The target is a DUF5678 domain-containing protein from the TACK group of archaea. Its binding site combines helical and strand surfaces with a largely hydrophobic C-terminal tail, and the binder is an antibody Fv.

Target sequence: MSEILVLFDEYDKNWSWFMEHYEELAERFDGEFVAIYQQRVVDHEKDIGSLMKRIRKKYPLGQVLVEFVSKEKLAFII

Starting Fv: VH: EVQLVQSGAEVKKPGDSLKISCKGSGYTNDYYYIGWVRQKPGKGLEWMGIINSLTLAIRYSPSSLGQVSISVDKSISTAYLQWSSLKASDTAMYYCAREDFNGKHHPHKKDRLYWGQGTLVTVSS VL: QSVLTQPPSVSAAPGQKVTISCSGSNSNIGNGLVSWYQQLPETAPKLLIYENNKHPSGIPDRFSGSKSGTSATLGITGLQTGDEADYYCGTLGIKKPIIVFGTGTKVTVL

Here is the predicted structure of the unmutated complex.
């Protein structure tokens, strides 16, 4: 339970960082997936399979935010 | 066309376990979110949580944390909502919803958010 | 727990305009993105507005959204009998990926 709450806190920090920097990320990485760890982009890739293979080996998945960025899309709806 | 088909209605007793499903069909993308929303009889919508289908990262609402489990089996495009011990207060309609990132690849698709038909769960005292 | 307050009901004749308020706080509406949902009787919700004022494809311009401070408003012009439904605001937090729904408003077409 407490370990799950610590993972949510780090996930929330990455989420907040991502939302605050979305326009910059969309400008730099339009059409790509970005992986965010400890409030910075640690990897990016158009092919989600290749990205996830690298991310899974290097990082604890519960602490990595992986999102698609696009100039045509800003928000999640649910 | 993408569709979400949920498992059938359930009638349960307090203390029972339950796992309800939400199966996607119609050439779904590999990257999507599944959210769960409940609606108690005569009441409004309540968000329960969301799961990323690729990373399996989950975020629960405060009221759902520790009360239910959200999961995905990607091999069959199915999301689950699961209780180990139901309460009478769990009586509700449960909807799944999917957000798909295929708008750039398929610009003619209209909906960005797809909903299942709902699963009615009745927990009698 | 409910944190977004909406009027329980509004009503108007066909062709008229209704507005639905959604009152919240800095932690939800103020620091978040607002969406609106229509729920017709016996159906799943349907997205009407996202990112405060944007339309999904297929949603007519007579549905409009706006946000100011800690409040949001859905406007429906040219009211039609098919608009009779429950309407919910919702927020997606910028600081946390948490969604909160409003209390809901029943729209009745007279």
């Amino acid at each position: 339970m407490s370990e799950i709450l610590v993972l949510f806190d780090e996930y929330d920090k990455n989420w907040s960082w991502f939302m605050e920097h979305y326009e910059e990320l969309a400008e730099r990485f339009d059409g790509e997936f970005v992986a965010i760890y400890q409030q910075r982009v640690v990897d990016h890739e158009k092919d989600i399979g290749s990205l996830m293979k690298r991310i899974r080996k290097k990082y604890p998945l519960g602490q990595v935010l992986v999102e698609f960025v696009s100039k045509e899309k800003l928000a999640f709806i649910i | 066309e993408v569709q979400l088909v949920q498992s059938g209605a359930e009638v349960k007793k307090p203390g029972d376990s339950l796992k309800i499903s939400c199966k996607g069909s119609g050439y779904t993308n590999d990257y999507y979110y599944i959210g769960w929303v409940r609606q108690k009889p005569g009441k409004g919508l309540e968000w329960m949580g969301i799961i990323n289908s690729l990373t399996l990262a989950i975020r629960y609402s405060p009221s759902s944390l520790g009360q239910v489990s959200i999961s995905v089996d990607k091999s069959i495009s199915t999301a689950y909502l699961q209780w180990s011990s139901l309460k009478a207060s769990d009586t509700a309609m449960y909807y799944c919803a999917r957000e798909d990132f295929n708008g750039k690849h398929h610009p003619h698709k209209k909906d960005r958010l797809y909903w299942g038909q709902g699963t009615l769960v009745t927990v009698s005292s | 727990q409910s944190v977004l307050t909406q009027p329980p009901s509004v009503s108007a004749a066909p062709g008229q305009k209704v507005t639905i308020s959604c009152s919240g706080s800095n932690s939800n509406i103020g620091n978040g993105l607002v969406s609106w949902y229509q729920q017709l009787p016996e159906t799943a919700p349907k997205l009407l507005i996202y990112e405060n004022n944007k339309h999904p494809s297929g949603i007519p311009d007579r549905f409009s959204g706006s946000k100011s401070g800690t409040s949001a408003t859905l406007g429906i012009t040219g009211l039609q009998t098919g608009d009779e439904a429950d309407y919910y605001c919702g927020t997606l937090g910028i600081k946390k990926p948490i969604i909160v729904f409003g209390t809901g408003t029943k729209v009745t077409v007279l």

Numbering is sequential along each chain. Antibody residues are labelled VH or VL, and unlabelled residues belong to the target. All structures are computer models, and every effect on binding is predicted from them rather than measured.

The first variant combines VH p.Ala57Val, in CDR-H2 against Tyr11, with VL p.Ile94Phe, in CDR-L3, where isoleucine touches Met19 and its backbone hydrogen-bonds to Trp15. Predicted binding is stronger, and this becomes the running best. Both positions keep their partners, so the larger hydrophobic side chains may simply cover the helix better.

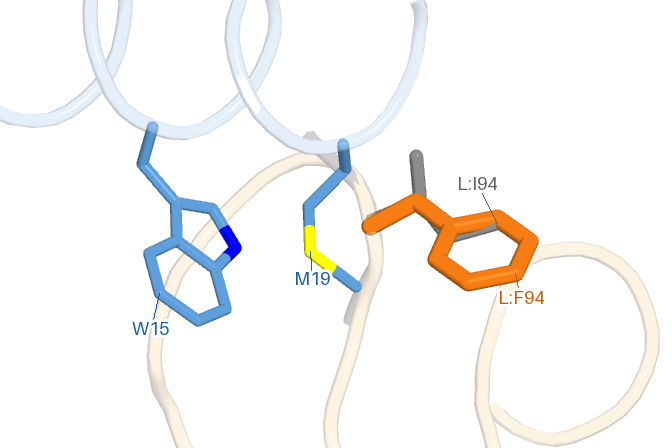
VL p.Ile94Phe beside Trp15 and Met19, with the old side chain gray, the new one orange and target residues blue. Each close-up shows one of several predicted models, with close polar atoms joined by dashes; some don't hold up in repeat predictions, and the text doesn't count them.

VH p.His108Leu alters a CDR-H3 residue without a stable contact, while VL p.Gly93His replaces a glycine whose backbone bonds to Trp15. The predicted effect is strongly negative. The bond survives and VH Leu108 finds no partner, leaving no clear explanation, though the loop may need glycine's flexibility.

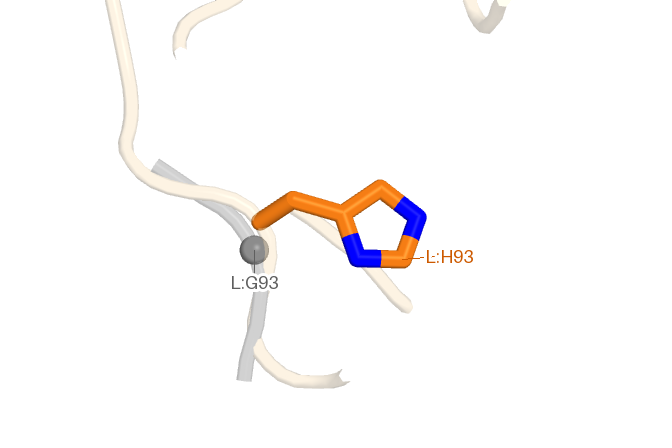
VL p.Gly93His, with no target residue near enough to draw.

Next, VH p.Lys109Thr, at a position with no lasting contact, joins VL p.Pro97Val, where proline nestles against Tyr11, Trp15 and Phe76. This variant is expected to be a much weaker binder. Valine loses Tyr11, and VL Tyr37 loses its bond to the Ile77 backbone. Proline's ring may both fit the aromatic cluster and brace CDR-L3.

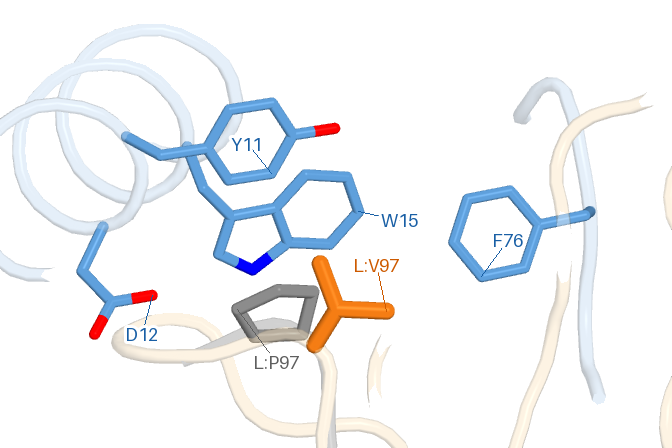
VL p.Pro97Val among Tyr11, Asp12, Trp15 and Phe76.

VH p.Tyr33Phe removes the hydroxyl from a CDR-H1 residue that bonds to Glu67 and contacts Phe76. It comes with VH p.Gly103Arg, at a glycine that grazes Phe68. The pair is predicted to be harmful. Arginine reaches Phe33 and Phe68, but the bond to Glu67 disappears, plausibly leaving that carboxylate short of a partner.

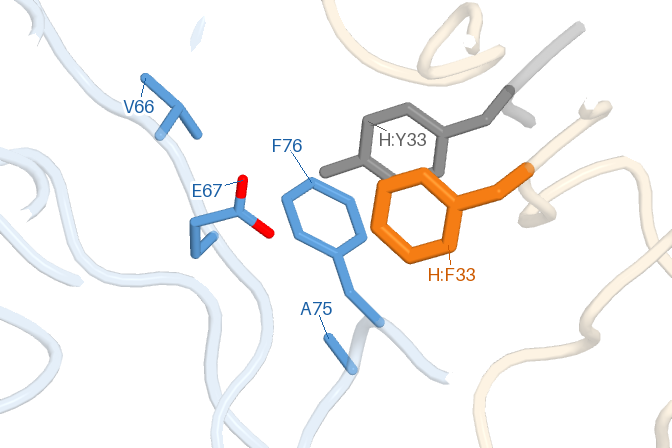
VH p.Tyr33Phe near Val66, Glu67, Ala75 and Phe76.

VH p.Leu54Val shortens a CDR-H2 residue that rests on Ile48 and Met52 and bonds through its backbone to Arg56. Its companion, VL p.His55Arg, has no regular contact to disturb. Predicted binding is stronger, and both changes enter the running best. Valine keeps the hydrophobic partners without the bond, and the arginine makes no stable contact, so the gain's source is unclear.

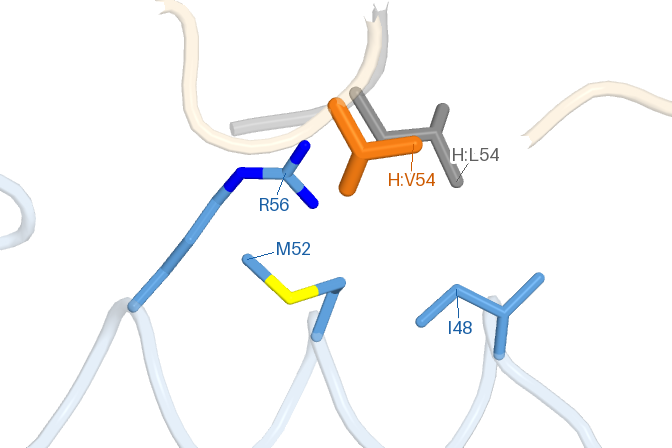
VH p.Leu54Val with Ile48, Met52 and Arg56.

VL p.Ser35Ile changes a CDR-L1 residue lacking a steady partner, and VL p.Phe94Tyr adds a hydroxyl to the ring on Met19. Together they are predicted to be neutral. Isoleucine meets Ile77 and the tyrosine's backbone gains a bond to Ser16, but extra contacts need not improve a design.

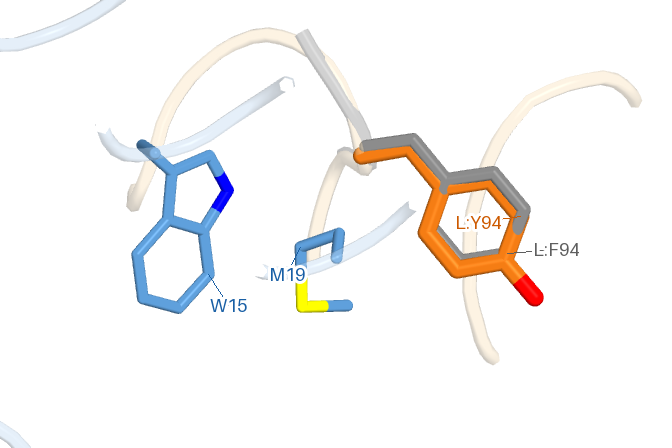
VL p.Phe94Tyr beside Trp15 and Met19.

The same phenylalanine is exchanged in VL p.Phe94Thr, alongside VH p.His105Lys, where histidine brushes Glu72. Predicted binding is essentially unchanged. Lysine holds no contact, while threonine retains Met19 without the backbone bond to Trp15. An aromatic ring seems dispensable here.

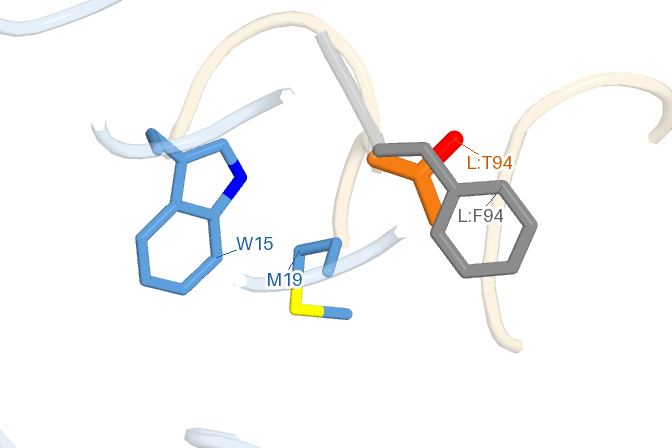
VL p.Phe94Thr beside Trp15 and Met19.

VH p.Tyr31Gly removes a side chain that lies across Phe33, Ile48 and Val66 and bonds to the Val66 backbone. VL p.Leu92Ser shrinks one that touches Trp15 and Phe76. The combination is predicted to be highly deleterious. Glycine holds nothing and serine only skims Phe76, so either loss of packing could be responsible.

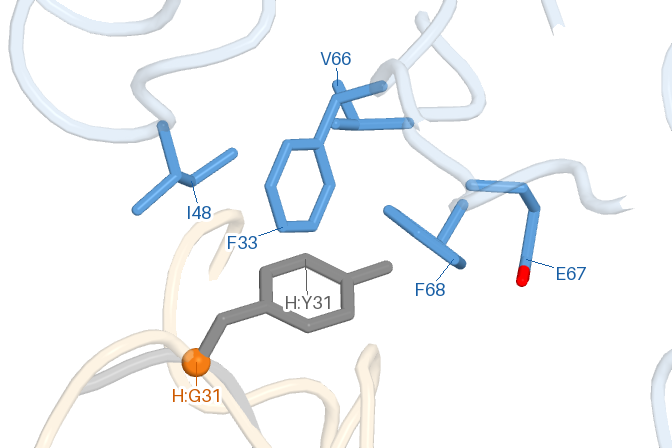
VH p.Tyr31Gly facing Phe33, Ile48, Val66, Glu67 and Phe68.

VH p.Ile50Leu swaps a residue in marginal contact with Ile78, and VL p.Leu33Phe enlarges one against Met19 and Leu74. These are predicted to be harmless but bring no gain. The leucine remains marginal and phenylalanine trades Leu74 for Ala75, suggesting that both positions accept alternative hydrophobic shapes.

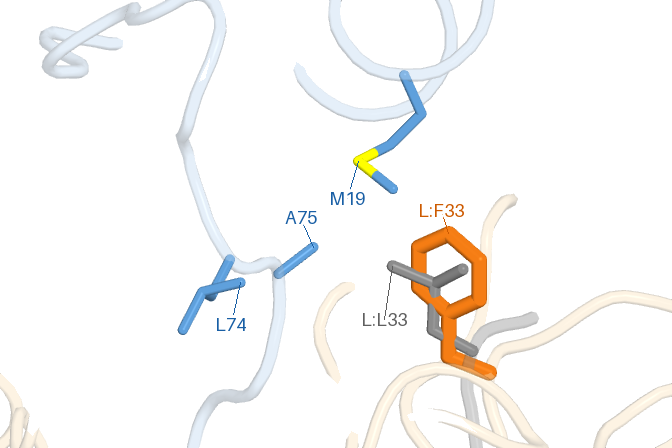
VL p.Leu33Phe near Met19, Leu74 and Ala75.

Two aromatics arrive with VH p.Ile58Trp, where isoleucine just reaches Phe8, and VH p.Lys104Phe, where lysine has no fixed partner. Predicted binding is far weaker. Tryptophan does settle against Phe8, and phenylalanine stays unengaged. The contacts do not explain the decline, though added bulk might strain either loop.

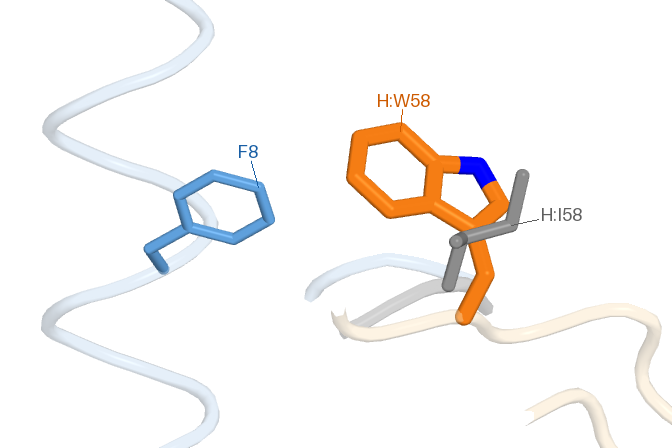
VH p.Ile58Trp next to Phe8.

VH p.Ile50Val trims the residue bordering Ile78, while VL p.Leu92Glu puts a charge where leucine meets Trp15 and Phe76. The predicted effect is sharply negative. Valine contacts Ile78, but glutamate leaves Trp15 for Met19, staying against Phe76. Such nonpolar surroundings probably compensate poorly for a carboxylate's lost water.

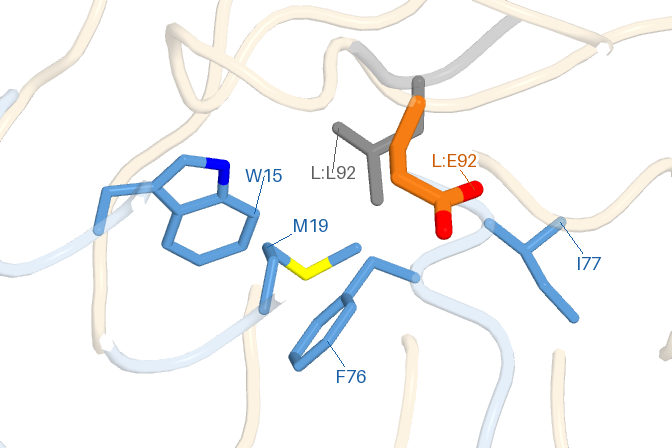
VL p.Leu92Glu among Trp15, Met19, Phe76 and Ile77.

VL p.Leu92His offers Trp15 and Phe76 a ring in place of leucine, and VH p.Val54Asn makes the residue on Ile48 and Met52 polar. The result is expected to be a much weaker binder. Histidine keeps both partners, whereas asparagine loses Met52. Both place polar groups on hydrophobic surface, so either may be costly.

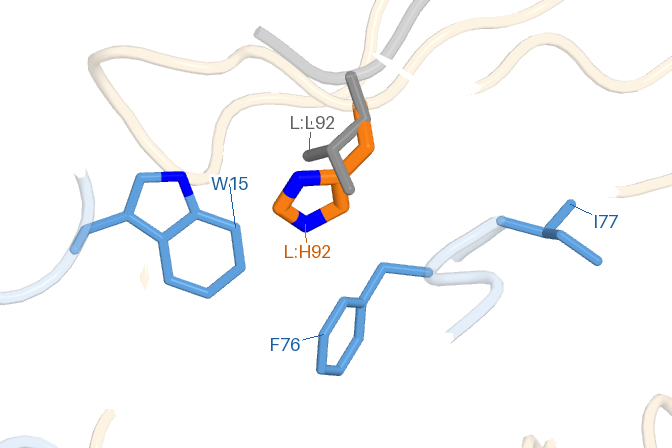
VL p.Leu92His with Trp15, Phe76 and Ile77.

In CDR-H3, VH p.Gly103Pro replaces the glycine skirting Gly31 and Phe68, and VH p.Arg112Phe removes a positive charge near the similarly charged Lys73. Predicted binding stays about the same. Proline contacts Phe33 and Phe68, and phenylalanine lies against Lys73 and Ile77. Any relief of repulsion may be small or offset, as VL Lys96 loses Asp12.

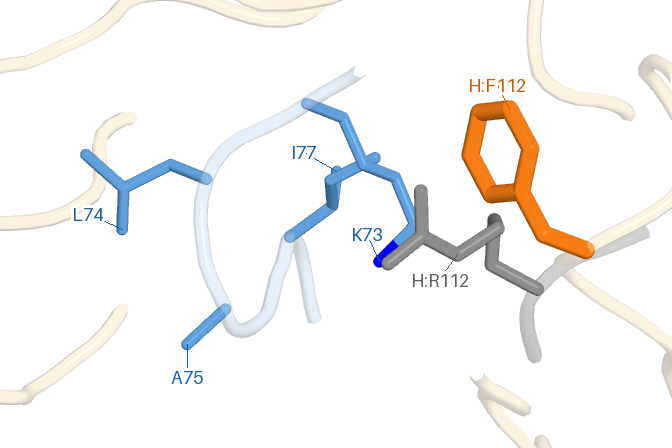
VH p.Arg112Phe near Lys73, Leu74, Ala75 and Ile77.

VH p.Ile58Val shortens the residue at the fringe of Phe8, and VH p.His108Leu returns at a position still without a stable contact. The pair is predicted to be beneficial and joins the running best. Valine only grazes Phe8 and leucine Glu72, while VH Leu65 gains contact with Phe8, so the benefit may be indirect. The outcome also points to VL p.Gly93His as the likelier liability in the earlier pairing.

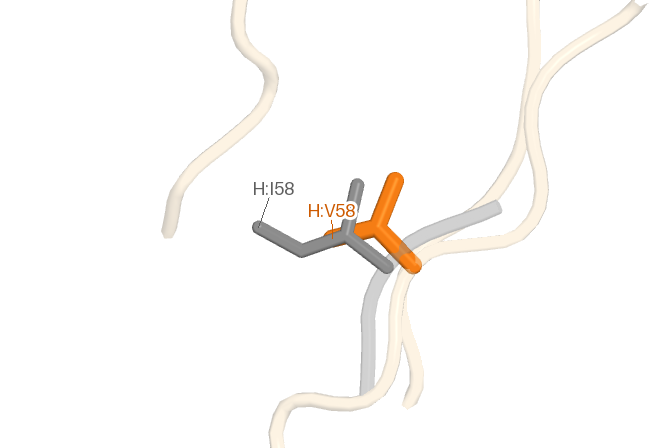
VH p.Ile58Val, with no target residue close enough to show.

VH p.Glu99Gln neutralizes a CDR-H3 residue that contacts Phe76 and Ile77 and bonds to the Ile77 backbone. VL p.Pro97Ser replaces the proline against Tyr11, Trp15 and Phe76. Predicted binding is weaker. Glutamine bonds to the Ala75 backbone instead and serine keeps only Trp15. Both lose Phe76, which may account for the decline.

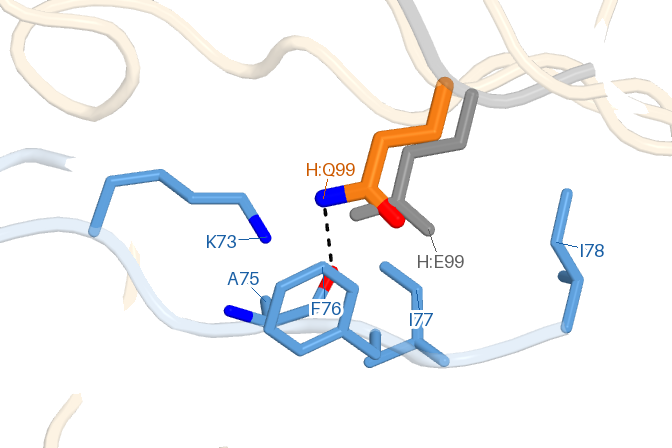
VH p.Glu99Gln along Lys73, Ala75, Phe76, Ile77 and Ile78.

VL p.Pro97Val revisits that proline, now with VL p.Ile99Leu, where isoleucine touches Phe76 and Ile78. The changes are predicted to be very harmful. Valine retains only Trp15 and leucine only Ile78. Every replacement of the proline loses Tyr11, suggesting that its shape matters, although none is tested alone.

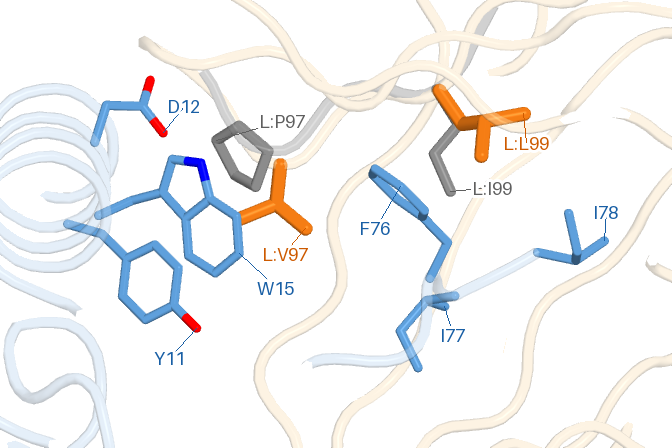
VL p.Pro97Val and VL p.Ile99Leu near Tyr11, Trp15, Phe76 and Ile78.

VL p.Leu92Pro changes the leucine on Trp15 and Phe76, and VL p.Phe94Thr the ring on Met19. Predicted binding is much weaker. Proline loses Trp15, and threonine makes only glancing contacts with the helix. Since the threonine appeared tolerated before, losing the leucine is the likelier cause.

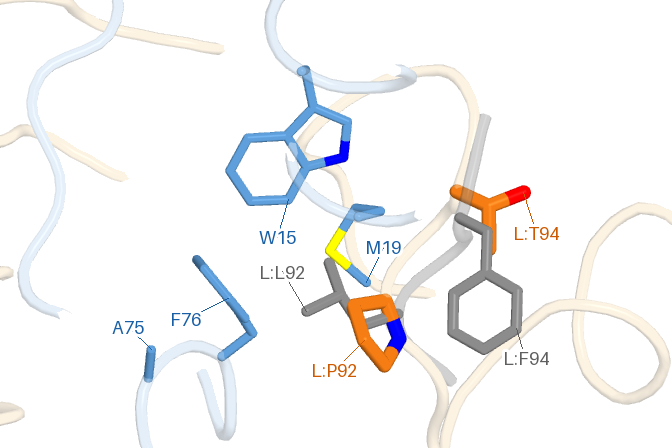
VL p.Leu92Pro and VL p.Phe94Thr near Trp15, Met19, Ala75 and Phe76.

The best design overall carries VH p.Leu54Val, VH p.Ala57Val, VH p.Ile58Val, VH p.His108Leu, VL p.His55Arg and VL p.Ile94Phe. It is expected to be a far stronger binder than the starting Fv, and its interface is modelled with confidence.

Final Fv: VH: EVQLVQSGAEVKKPGDSLKISCKGSGYTNDYYYIGWVRQKPGKGLEWMGIINSVTLVVRYSPSSLGQVSISVDKSISTAYLQWSSLKASDTAMYYCAREDFNGKHHPLKKDRLYWGQGTLVTVSS VL: QSVLTQPPSVSAAPGQKVTISCSGSNSNIGNGLVSWYQQLPETAPKLLIYENNKRPSGIPDRFSGSKSGTSATLGITGLQTGDEADYYCGTLGFKKPIIVFGTGTKVTVL

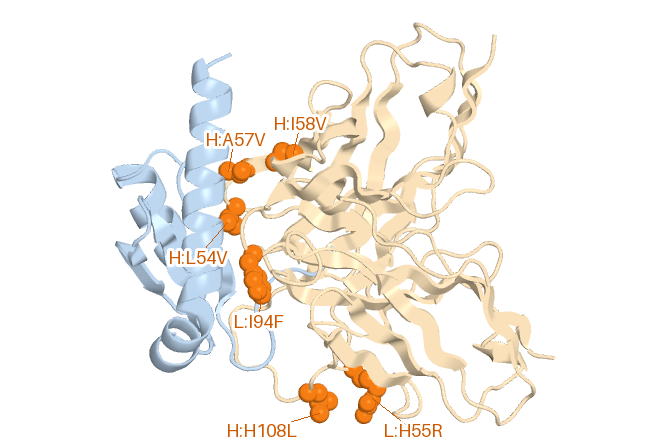
The final complex, with the target pale blue, the Fv pale orange and side chains that differ from the start as orange spheres.

The predictions favor a binder that encloses the target's tail and the neighboring aromatics. VL Leu92 and VL Pro97 supply closely fitting nonpolar side chains for Trp15 and Phe76, with the proline also reaching Tyr11 and VL Gly93 bonding to Trp15. VL Ile99 and VH Leu113 pack around the tail, while VH Glu99 and VL Tyr37 bond to the Ile77 backbone. Along the strands, the models favor tyrosines at VH 31 and VH 33, which combine packing with hydrogen bonds to Val66 and Glu67, and VH Arg59 forms a salt bridge with helical Asp12.

Compact valines suit VH 54, 57 and 58, whereas VL 94 accepts varied side chains. Because changes come in pairs, individual contributions remain inferences. The predictions nevertheless argue against polar, charged or proline residues at VL 92, replacing VL Gly93 or VL Pro97, stripping the CDR-H1 tyrosines of their bonding groups, and adding bulk merely to gain contacts.